Target, the PH domain of human Rho guanine nucleotide exchange factor 16: WLLKRGELFLVEETGLFRKIASRPTCYLFLFNDVLVVTKKKSEESYMVQDYAQMNHIQVEKIEPSELPLPGGGNRSSSVPHPFQVTLLRNSEGRQEQLLLSSDSASDRARWIVALTHSER

Starting nanobody, numbered sequentially along the chain: QWQLVESGGGLVQAGGSLRLSCTASGFTIGKNATAWYRQTAGNEREWVAFILRSGSPSYAKSVKGRFTISRDNAKNTVYLQMNSLKPEDTAVYYCATRVKGPDGSYEDHWGQGTPVTVSS

Here is the predicted structure of the unmutated complex.
């Protein structure tokens, strides 16, 4: 069954270090057993980009201030509230990483809780 | 005396492979996030990949699927395995680590760089 769905911003790596104008998105469908990563085409049309079983999902908050930067200065990321979702075994059997961003710290926290693998 | 030393660069034909190493001395590389950057003449350093303290990797779009970052804590070394090399991968490759000092401030440590040339 479906647990959570929603749109998130994709973070290109440069968005962690620089302000950028473009904010591409993805749309996640989280089921009890599988995560499906899509690109929203219209209000009723989604194109599957990838998927993984929930026991192959890791999620991790990103702190951009902990990453080394060229030039040694602190740069504020223009991408709010980043986190990384790792598909340990994706639709092609390979490890894949998604860099994502939420509009708020609370929304990021809710996604991290939902994506954290928990077996009963 | 904290130091990072890159090695493994060289000349290789397009389609070939190289493995870069970044070895730390004076600190434990696995307690920090480590990143690879690359630079061509007259340009800014371009981010290539990072590996978080947790061991979770992330890659720039231009290298995803071709490069693999990994860490061997016993050897205090971070690796960048570069496969399917293209002439546009020609650059000086730098590893960098951001270390948190006792006062909570961050210091960036950079290696000297290892040149990689990919001929057509």
């Amino acid at each position: 069954w479906l647990l959570k769905r929603g749109e998130l911003f994709l973070v290109e790596e440069t968005g962690l270090f620089r302000k950028i104008a473009s904010r591409p998105t993805c749309y996640l469908f989280l089921f009890n057993d599988v995560l499906v990563v899509t690109k929203k085409k219209s209000e009723e049309s989604y194109m599957v980009q990838d998927y993984a079983q929930m026991n192959h999902i890791q999620v991790e908050k990103i702190e951009p201030s902990e990453l080394p930067l060229p030039g040694g200065g602190n740069r504020s990321s223009s991408v709010p509230h980043p986190f990384q979702v790792t598909l340990l075994r994706n639709s092609e059997g390979r490890q894949e990483q998604l860099l994502l961003s939420s509009d708020s710290a609370s929304d990021r926290a809710r996604w991290i809780v939902a994506l954290t693998h928990s077996e009963r | 005396q904290w130091q990072l030393v890159e090695s493994g660069g060289g000349l290789v034909q397009a389609g070939g492979s190289l493995r870069l190493s970044c070895t730390a001395s004076g600190f434990t590389i696995g307690k920090n996030a480590t990143a690879w950057y690359r630079q061509t003449a007259g340009n800014e350093r371009e981010w290539v990949a990072f590996i978080l303290r947790s061991g979770s990797p992330s890659y720039a779009k231009s290298v995803k699927g071709r490069f693999t970052i990994s860490r061997d804590n016993a050897k205090n070394t971070v690796y960048l395995q570069m496969n399917s090399l293209k002439p546009e991968d020609t650059a000086v490759y730098y590893c960098a680590t951001r270390v948190k000092g006792p006062d909570g401030s961050y210091e960036d440590h950079w290696g000297q760089g290892t040149p990689v040339t990919v001929s057509s």

All structures and binding outcomes here are computed predictions, not laboratory measurements.

## Trial 1

The starting nanobody is the first template, the design to beat. Its CDR2 Leu52 touches target Glu60, while CDR3 Arg98 lies along target Glu66–Pro68 and hydrogen-bonds to Ser65 and Asn74. What do Leu52→Lys and Arg98→Tyr do?

The pair is inferior by the score. No reliable pose emerges, so contacts cannot explain why.

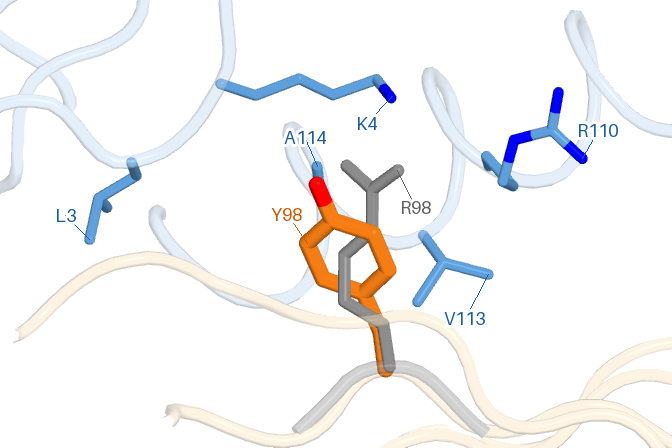
Arg98→Tyr, with the old binder overlaid on the new pose, the old side chain gray, the new one orange, and target residues including Leu3, Lys4 and Arg110 blue. Throughout, dashed lines are the polar contacts of just the one model drawn; the description keeps to bonds found in a majority of the models.

## Trial 2

In CDR3, Arg98 and Asp108 both touch target Pro68. What if Arg98→Leu and Asp108→Leu replace their charges with hydrocarbon?

By the score, the result is inferior. The binder cannot be placed with confidence, and neither change can be blamed alone.

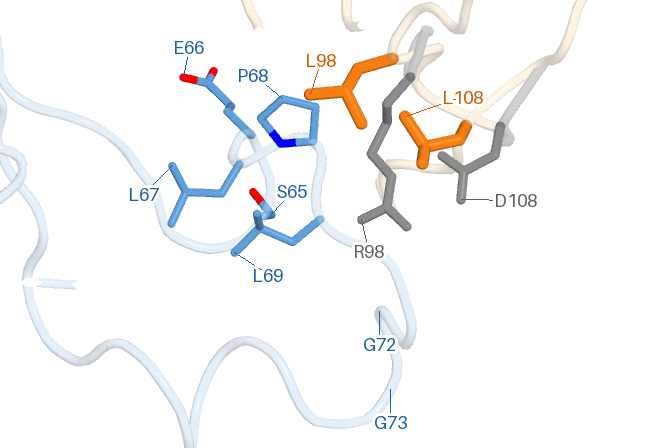
Arg98→Leu and Asp108→Leu beside target Ser65–Leu69, Gly72 and Gly73.

## Trial 3

CDR3 Thr97 only grazes target Pro68, which binder Arg98 also contacts. How do the conservative changes Thr97→Val and Arg98→Lys fare?

They are about level by the score, and the template stays. Similar shape and charge may account for this, but the pose is too uncertain to tell.

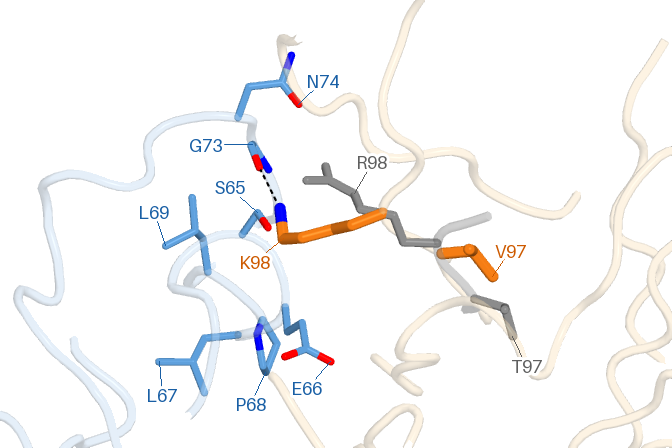
Thr97→Val and Arg98→Lys near target Ser65–Leu69 and Asn74.

## Trial 4

Ala96, at the base of CDR3, rests its methyl group on target Pro68. What follows from Ala96→Tyr?

This design is superior by the score and becomes the template. The tyrosine spans target Pro68, Leu69 and Pro70 and hydrogen-bonds to the Leu69 backbone. Binder Ala33 and Phe50 also reach Pro68, while binder Arg98 leaves it. Aromatic rings stack well against prolines, which probably helps here.

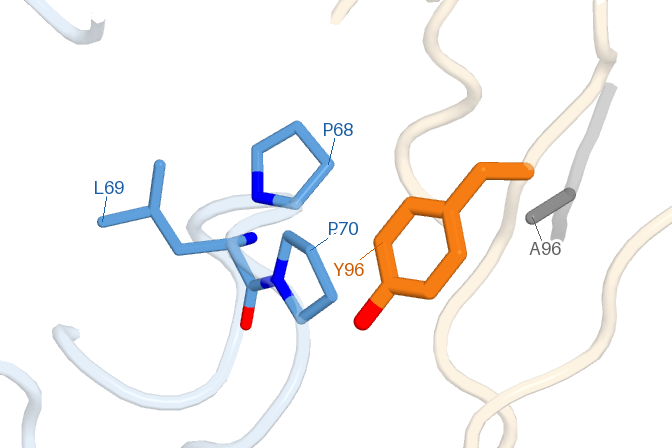
Ala96→Tyr beside target Pro68, Leu69 and Pro70.

## Trial 5

In this template's CDR3, Tyr106 hydrogen-bonds to target Ser65 and Asn74, and Asp108 to the backbone of target Gly71. How do Tyr106→Leu and Asp108→Tyr compare?

The variant is inferior by the score. Leu106 hardly reaches Ser65, and Tyr108 leans on Gly71 without bonding to it. The lost hydrogen bonds seem to outweigh new contacts made by the binder's framework.

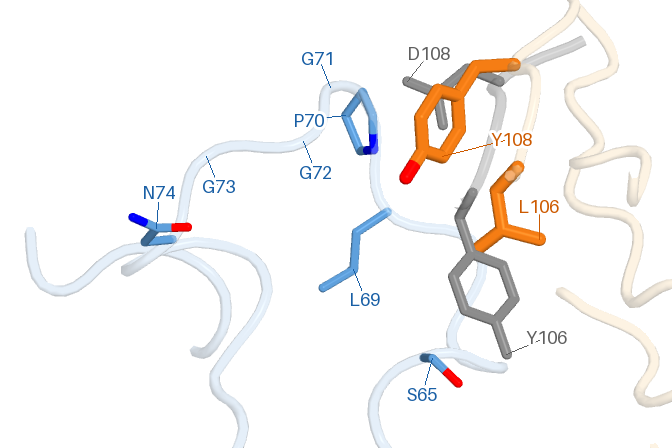
Tyr106→Leu and Asp108→Tyr with target Ser65 and Leu69–Asn74.

## Trial 6

The backbone of CDR2 Pro57 hydrogen-bonds to target Gln84, and CDR3 Asp108 holds target Gly71. What comes of Pro57→Thr with Asp108→Leu?

The outcome is far inferior by the score, with no dependable pose. Leucine's side chain cannot replace aspartate's hydrogen bond, and removing proline may loosen CDR2; either could contribute.

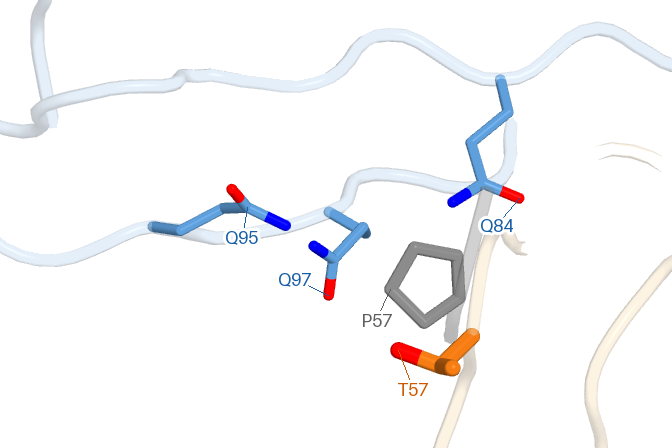
Pro57→Thr near target Gln84, Gln95 and Gln97.

## Trial 7

CDR3 Arg98 now hydrogen-bonds to the target backbone at Leu69 and Gly73, while CDR2 Pro57 meets target Gln84. Do Pro57→Ala and Arg98→Leu help or hurt?

Together they are inferior by the score. Losing arginine's bonds may matter in this template, but the placement is too doubtful to establish a cause.

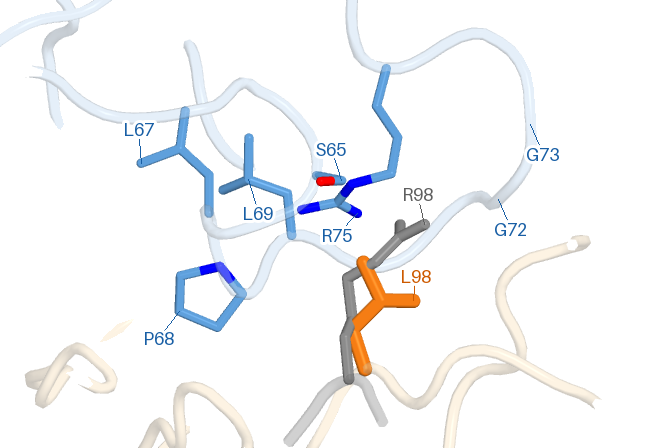
Arg98→Leu among target Leu67–Leu69, Gly73 and Arg75.

## Trial 8

CDR2 Ser54 hydrogen-bonds to target Glu60. What happens when Ser54→Arg offers that acid a positive charge?

The change proves inferior by the score. Arginine forms salt bridges with target Glu60 and Glu66, but the binder moves: its Ala33 and Arg53 lose contacts with Glu66, and its Leu52 leaves target Ile62. Accommodating the long side chain apparently costs more than the charge pairing returns.

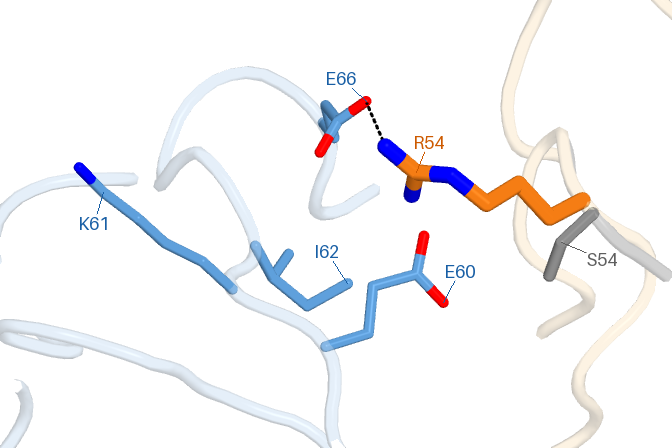
Ser54→Arg near target Glu60, Ile62 and Glu66, with the old binder overlaid on the new pose.

## Trial 9

In CDR2, Arg53 lies against target Glu66 and bonds to it through its own backbone, as Tyr59 bonds to target Gln97. Where do Arg53→Asn and Tyr59→His leave the design?

They leave it inferior by the score. Asn53 preserves the Glu66 contacts, but His59 finds no lasting partner and binder Ser58 loses Gln97. Weaker contact with that target strand is a plausible cause, as is the loss of positive charge near Glu66.

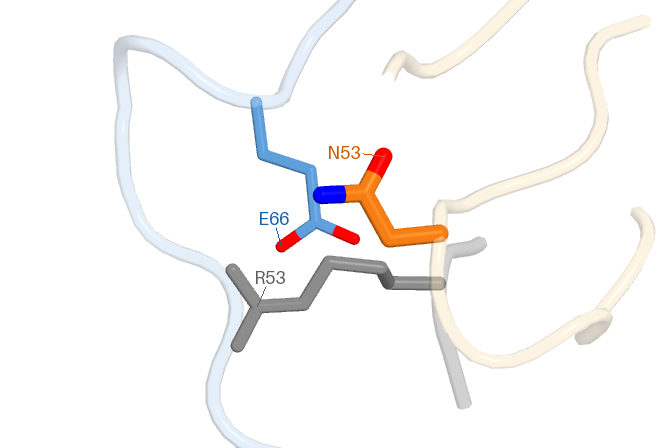
Arg53→Asn beside target Glu66.

## Trial 10

CDR2 Pro57 bonds to target Gln84, and CDR3 Tyr106 to target Ser65 and Asn74. What is the effect of Pro57→Ala with Tyr106→His?

This combination is inferior by the score. Ala57 keeps the backbone bond, whereas His106 merely brushes Ser65, and binder Ser58 and Tyr59 lose their original contacts with target Gln97. Losses at either site could be responsible.

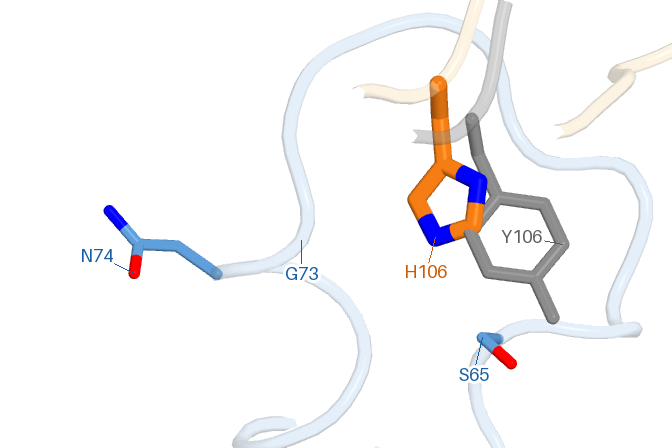
Tyr106→His with target Ser65, Gly73 and Asn74.

## Trial 11

CDR3 Tyr96 covers target Pro68–Pro70, and CDR2 Pro57 bonds to target Gln84. What if Pro57→Thr accompanies the reversal Tyr96→Ala?

By the score, the design is inferior. Thr57 retains the Gln84 bond, but Ala96 reaches only Pro68, which binder Ala33 and Phe50 release. This mirrors trial 4 and suggests that the missing tyrosine matters.

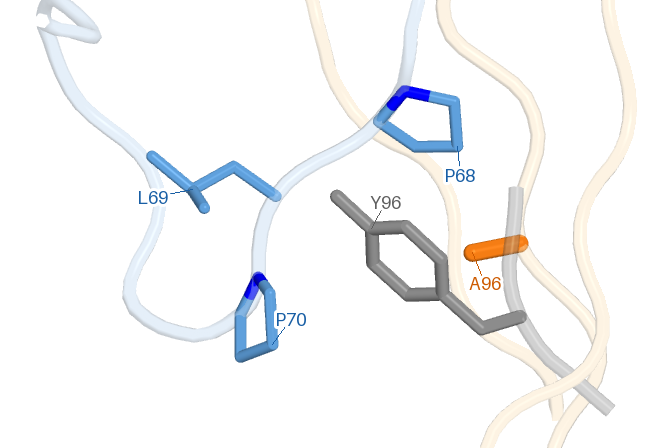
Tyr96→Ala beside target Pro68–Pro70.

## Trial 12

CDR2 Ser56 hydrogen-bonds to target Glu60, while CDR3 Tyr96 sits against target Pro68–Pro70. How do Ser56→Tyr and Tyr96→Glu perform?

They come out inferior by the score. In a shifted pose, Tyr56 covers target Gln97–Leu99 and bonds to the backbone of target Val11, but Glu96 only skims target Gly73. A carboxylate is probably a poor substitute for a ring on the nonpolar loop.

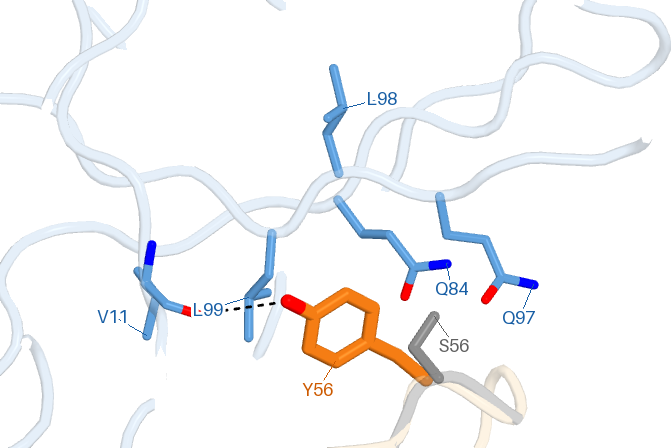
Ser56→Tyr near target Val11, Gln84 and Gln97–Leu99, with the old binder overlaid on the new pose.

## Trial 13

CDR2 Ser58 touches target Gln97, and CDR3 Tyr96 bonds to target Leu69 between the two prolines. What do Ser58→Gln and Tyr96→Leu bring?

The result is inferior by the score and lacks a trustworthy pose. Leucine offers neither a ring nor a hydroxyl, so hydrophobicity alone may be insufficient, although the glutamine could also be at fault.

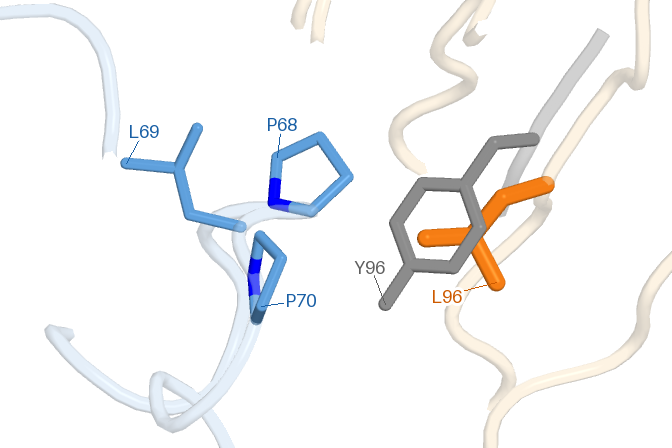
Tyr96→Leu with target Pro68–Pro70.

## Trial 14

With CDR2 Pro57 at target Gln84 and CDR3 Tyr96 on target Pro68–Pro70, how does the design respond to Pro57→Ile and Tyr96→Ala?

It is inferior to the template by the score. No contacts can be read reliably, though the outcome agrees with the other trials that remove Tyr96.

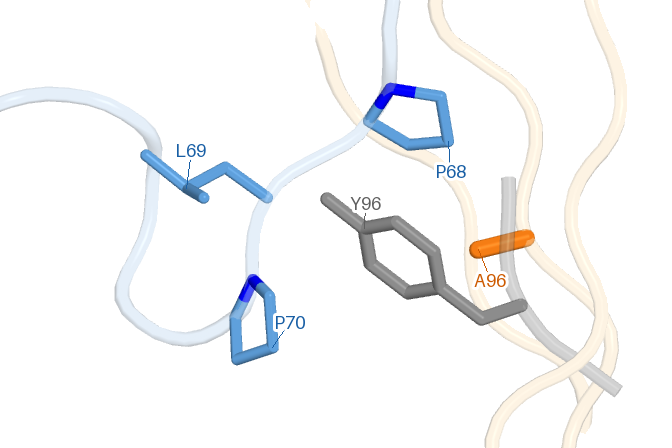
Tyr96→Ala near target Pro68, Leu69 and Pro70.

## Trial 15

CDR2 Ser58 contacts only target Gln97, and CDR3 Arg98 bonds to the backbone of target Leu69 and Gly73. What results from Ser58→Tyr and Arg98→Leu?

The pair is superior by the score, and both changes enter the template. The binder repositions, with Tyr58 against target Glu12, Gln84 and Gln97–Leu99 and hydrogen-bonded to Gln84. Leu98 meets target Arg75.

Broad coverage of the strands by the ring is a likely benefit, and leucine may avoid repulsion from Arg75. Neither change is isolated, however, and Arg98→Leu also appeared in two inferior pairs.

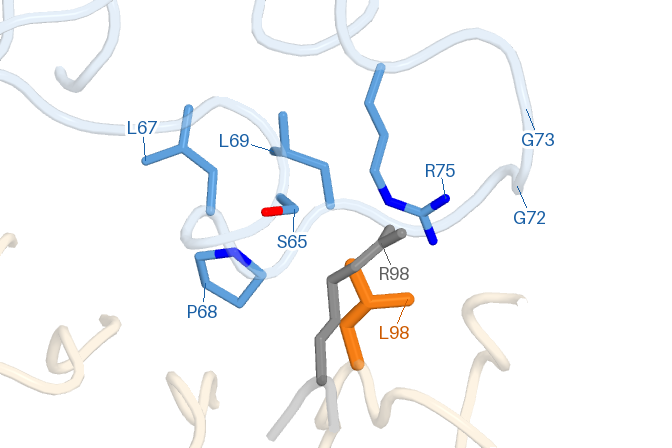
Arg98→Leu with target Leu67–Leu69, Gly73 and Arg75.

## Trial 16

CDR3 Asp108 now touches target Pro70, bonds to the backbone of target Gly71 and forms a salt bridge with target Arg75. What does Asp108→Leu do alone?

It is far inferior by the score, and the binder's placement becomes uncertain. Leucine is similar in size but can make neither polar interaction, which suggests that the carboxylate matters. Every earlier replacement of Asp108 also belonged to an inferior design.

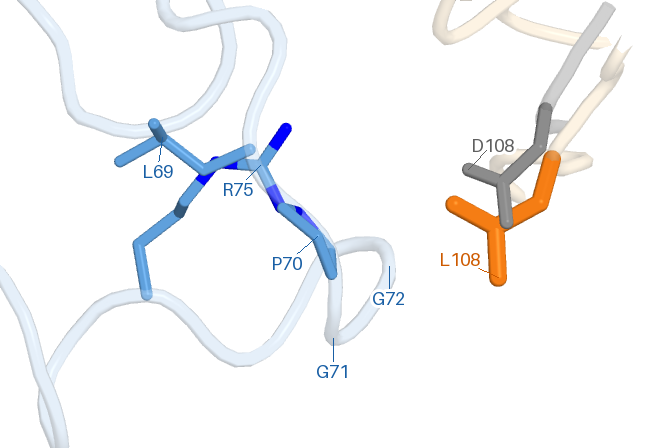
Asp108→Leu near target Pro70, Gly71 and Arg75.

## Trial 17

CDR2 Tyr58 covers the target strands and bonds to target Gln84, while CDR3 Tyr106 simply rests on target Ser65. How do Tyr58→Phe and Tyr106→His fare?

By the score they are superior, and both are kept. Phe58 gives up the hydrogen bond and target Glu12 but still covers Gln84 and target Gln97–Leu99, so the hydroxyl appears dispensable. His106 stays on Ser65; unlike in trial 10, this position has no hydrogen bonds to lose. The contacts do not explain the gain itself.

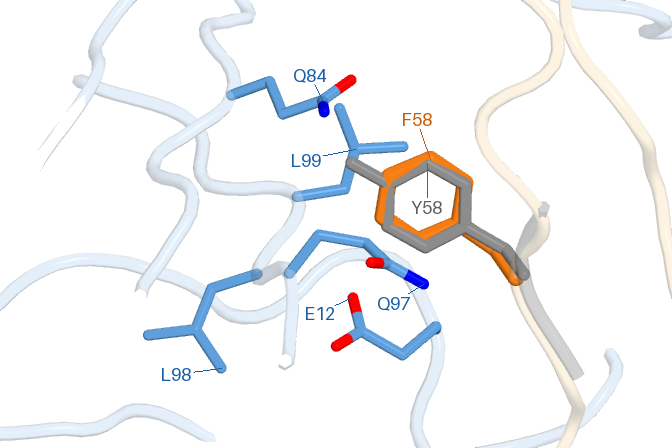
Tyr58→Phe among target Glu12, Gln84 and Gln97–Leu99.

## What the target favors

The best design carries Ser58→Phe, Ala96→Tyr, Arg98→Leu and Tyr106→His. It is far superior to the start by the score, and its interface is predicted with moderate confidence.

Final nanobody: QWQLVESGGGLVQAGGSLRLSCTASGFTIGKNATAWYRQTAGNEREWVAFILRSGSPFYAKSVKGRFTISRDNAKNTVYLQMNSLKPEDTAVYYCYTLVKGPDGSHEDHWGQGTPVTVSS

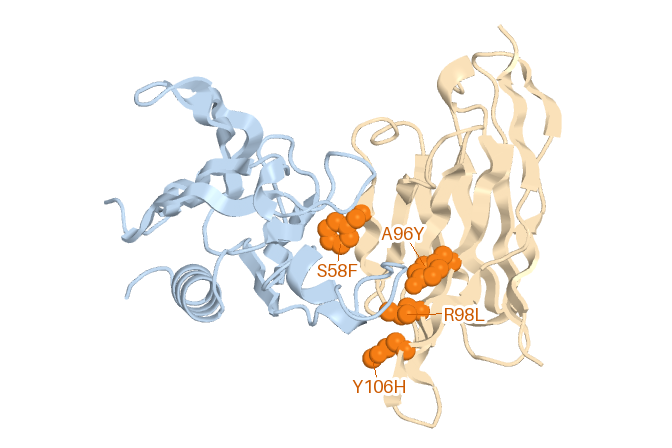
The final complex, with the target pale blue, the binder pale orange and side chains that differ from the start as orange spheres.

The predictions favor aromatic side chains on two target patches. Binder Tyr96 covers the Pro68–Pro70 loop and bonds to its backbone, supported by binder Tyr37, Phe50 and Trp110. Binder Phe58 covers the strands at Gln84 and Gln97–Leu99, although it was never tested alone. Framework Trp47 adds contact with target Gly15–Phe17.

They also favor keeping binder Asp108, which bonds to target Gly71. Leucine at binder position 98 and histidine at 106 suit the final pose, but their value may depend on the accompanying changes.

The predictions argue against a hydrophobic residue at binder position 108, a non-aromatic one at 96, and arginine at 54, whose salt bridges come at the expense of neighboring contacts. Binder Pro57 is also safer kept, though its replacements were only tried alongside other changes.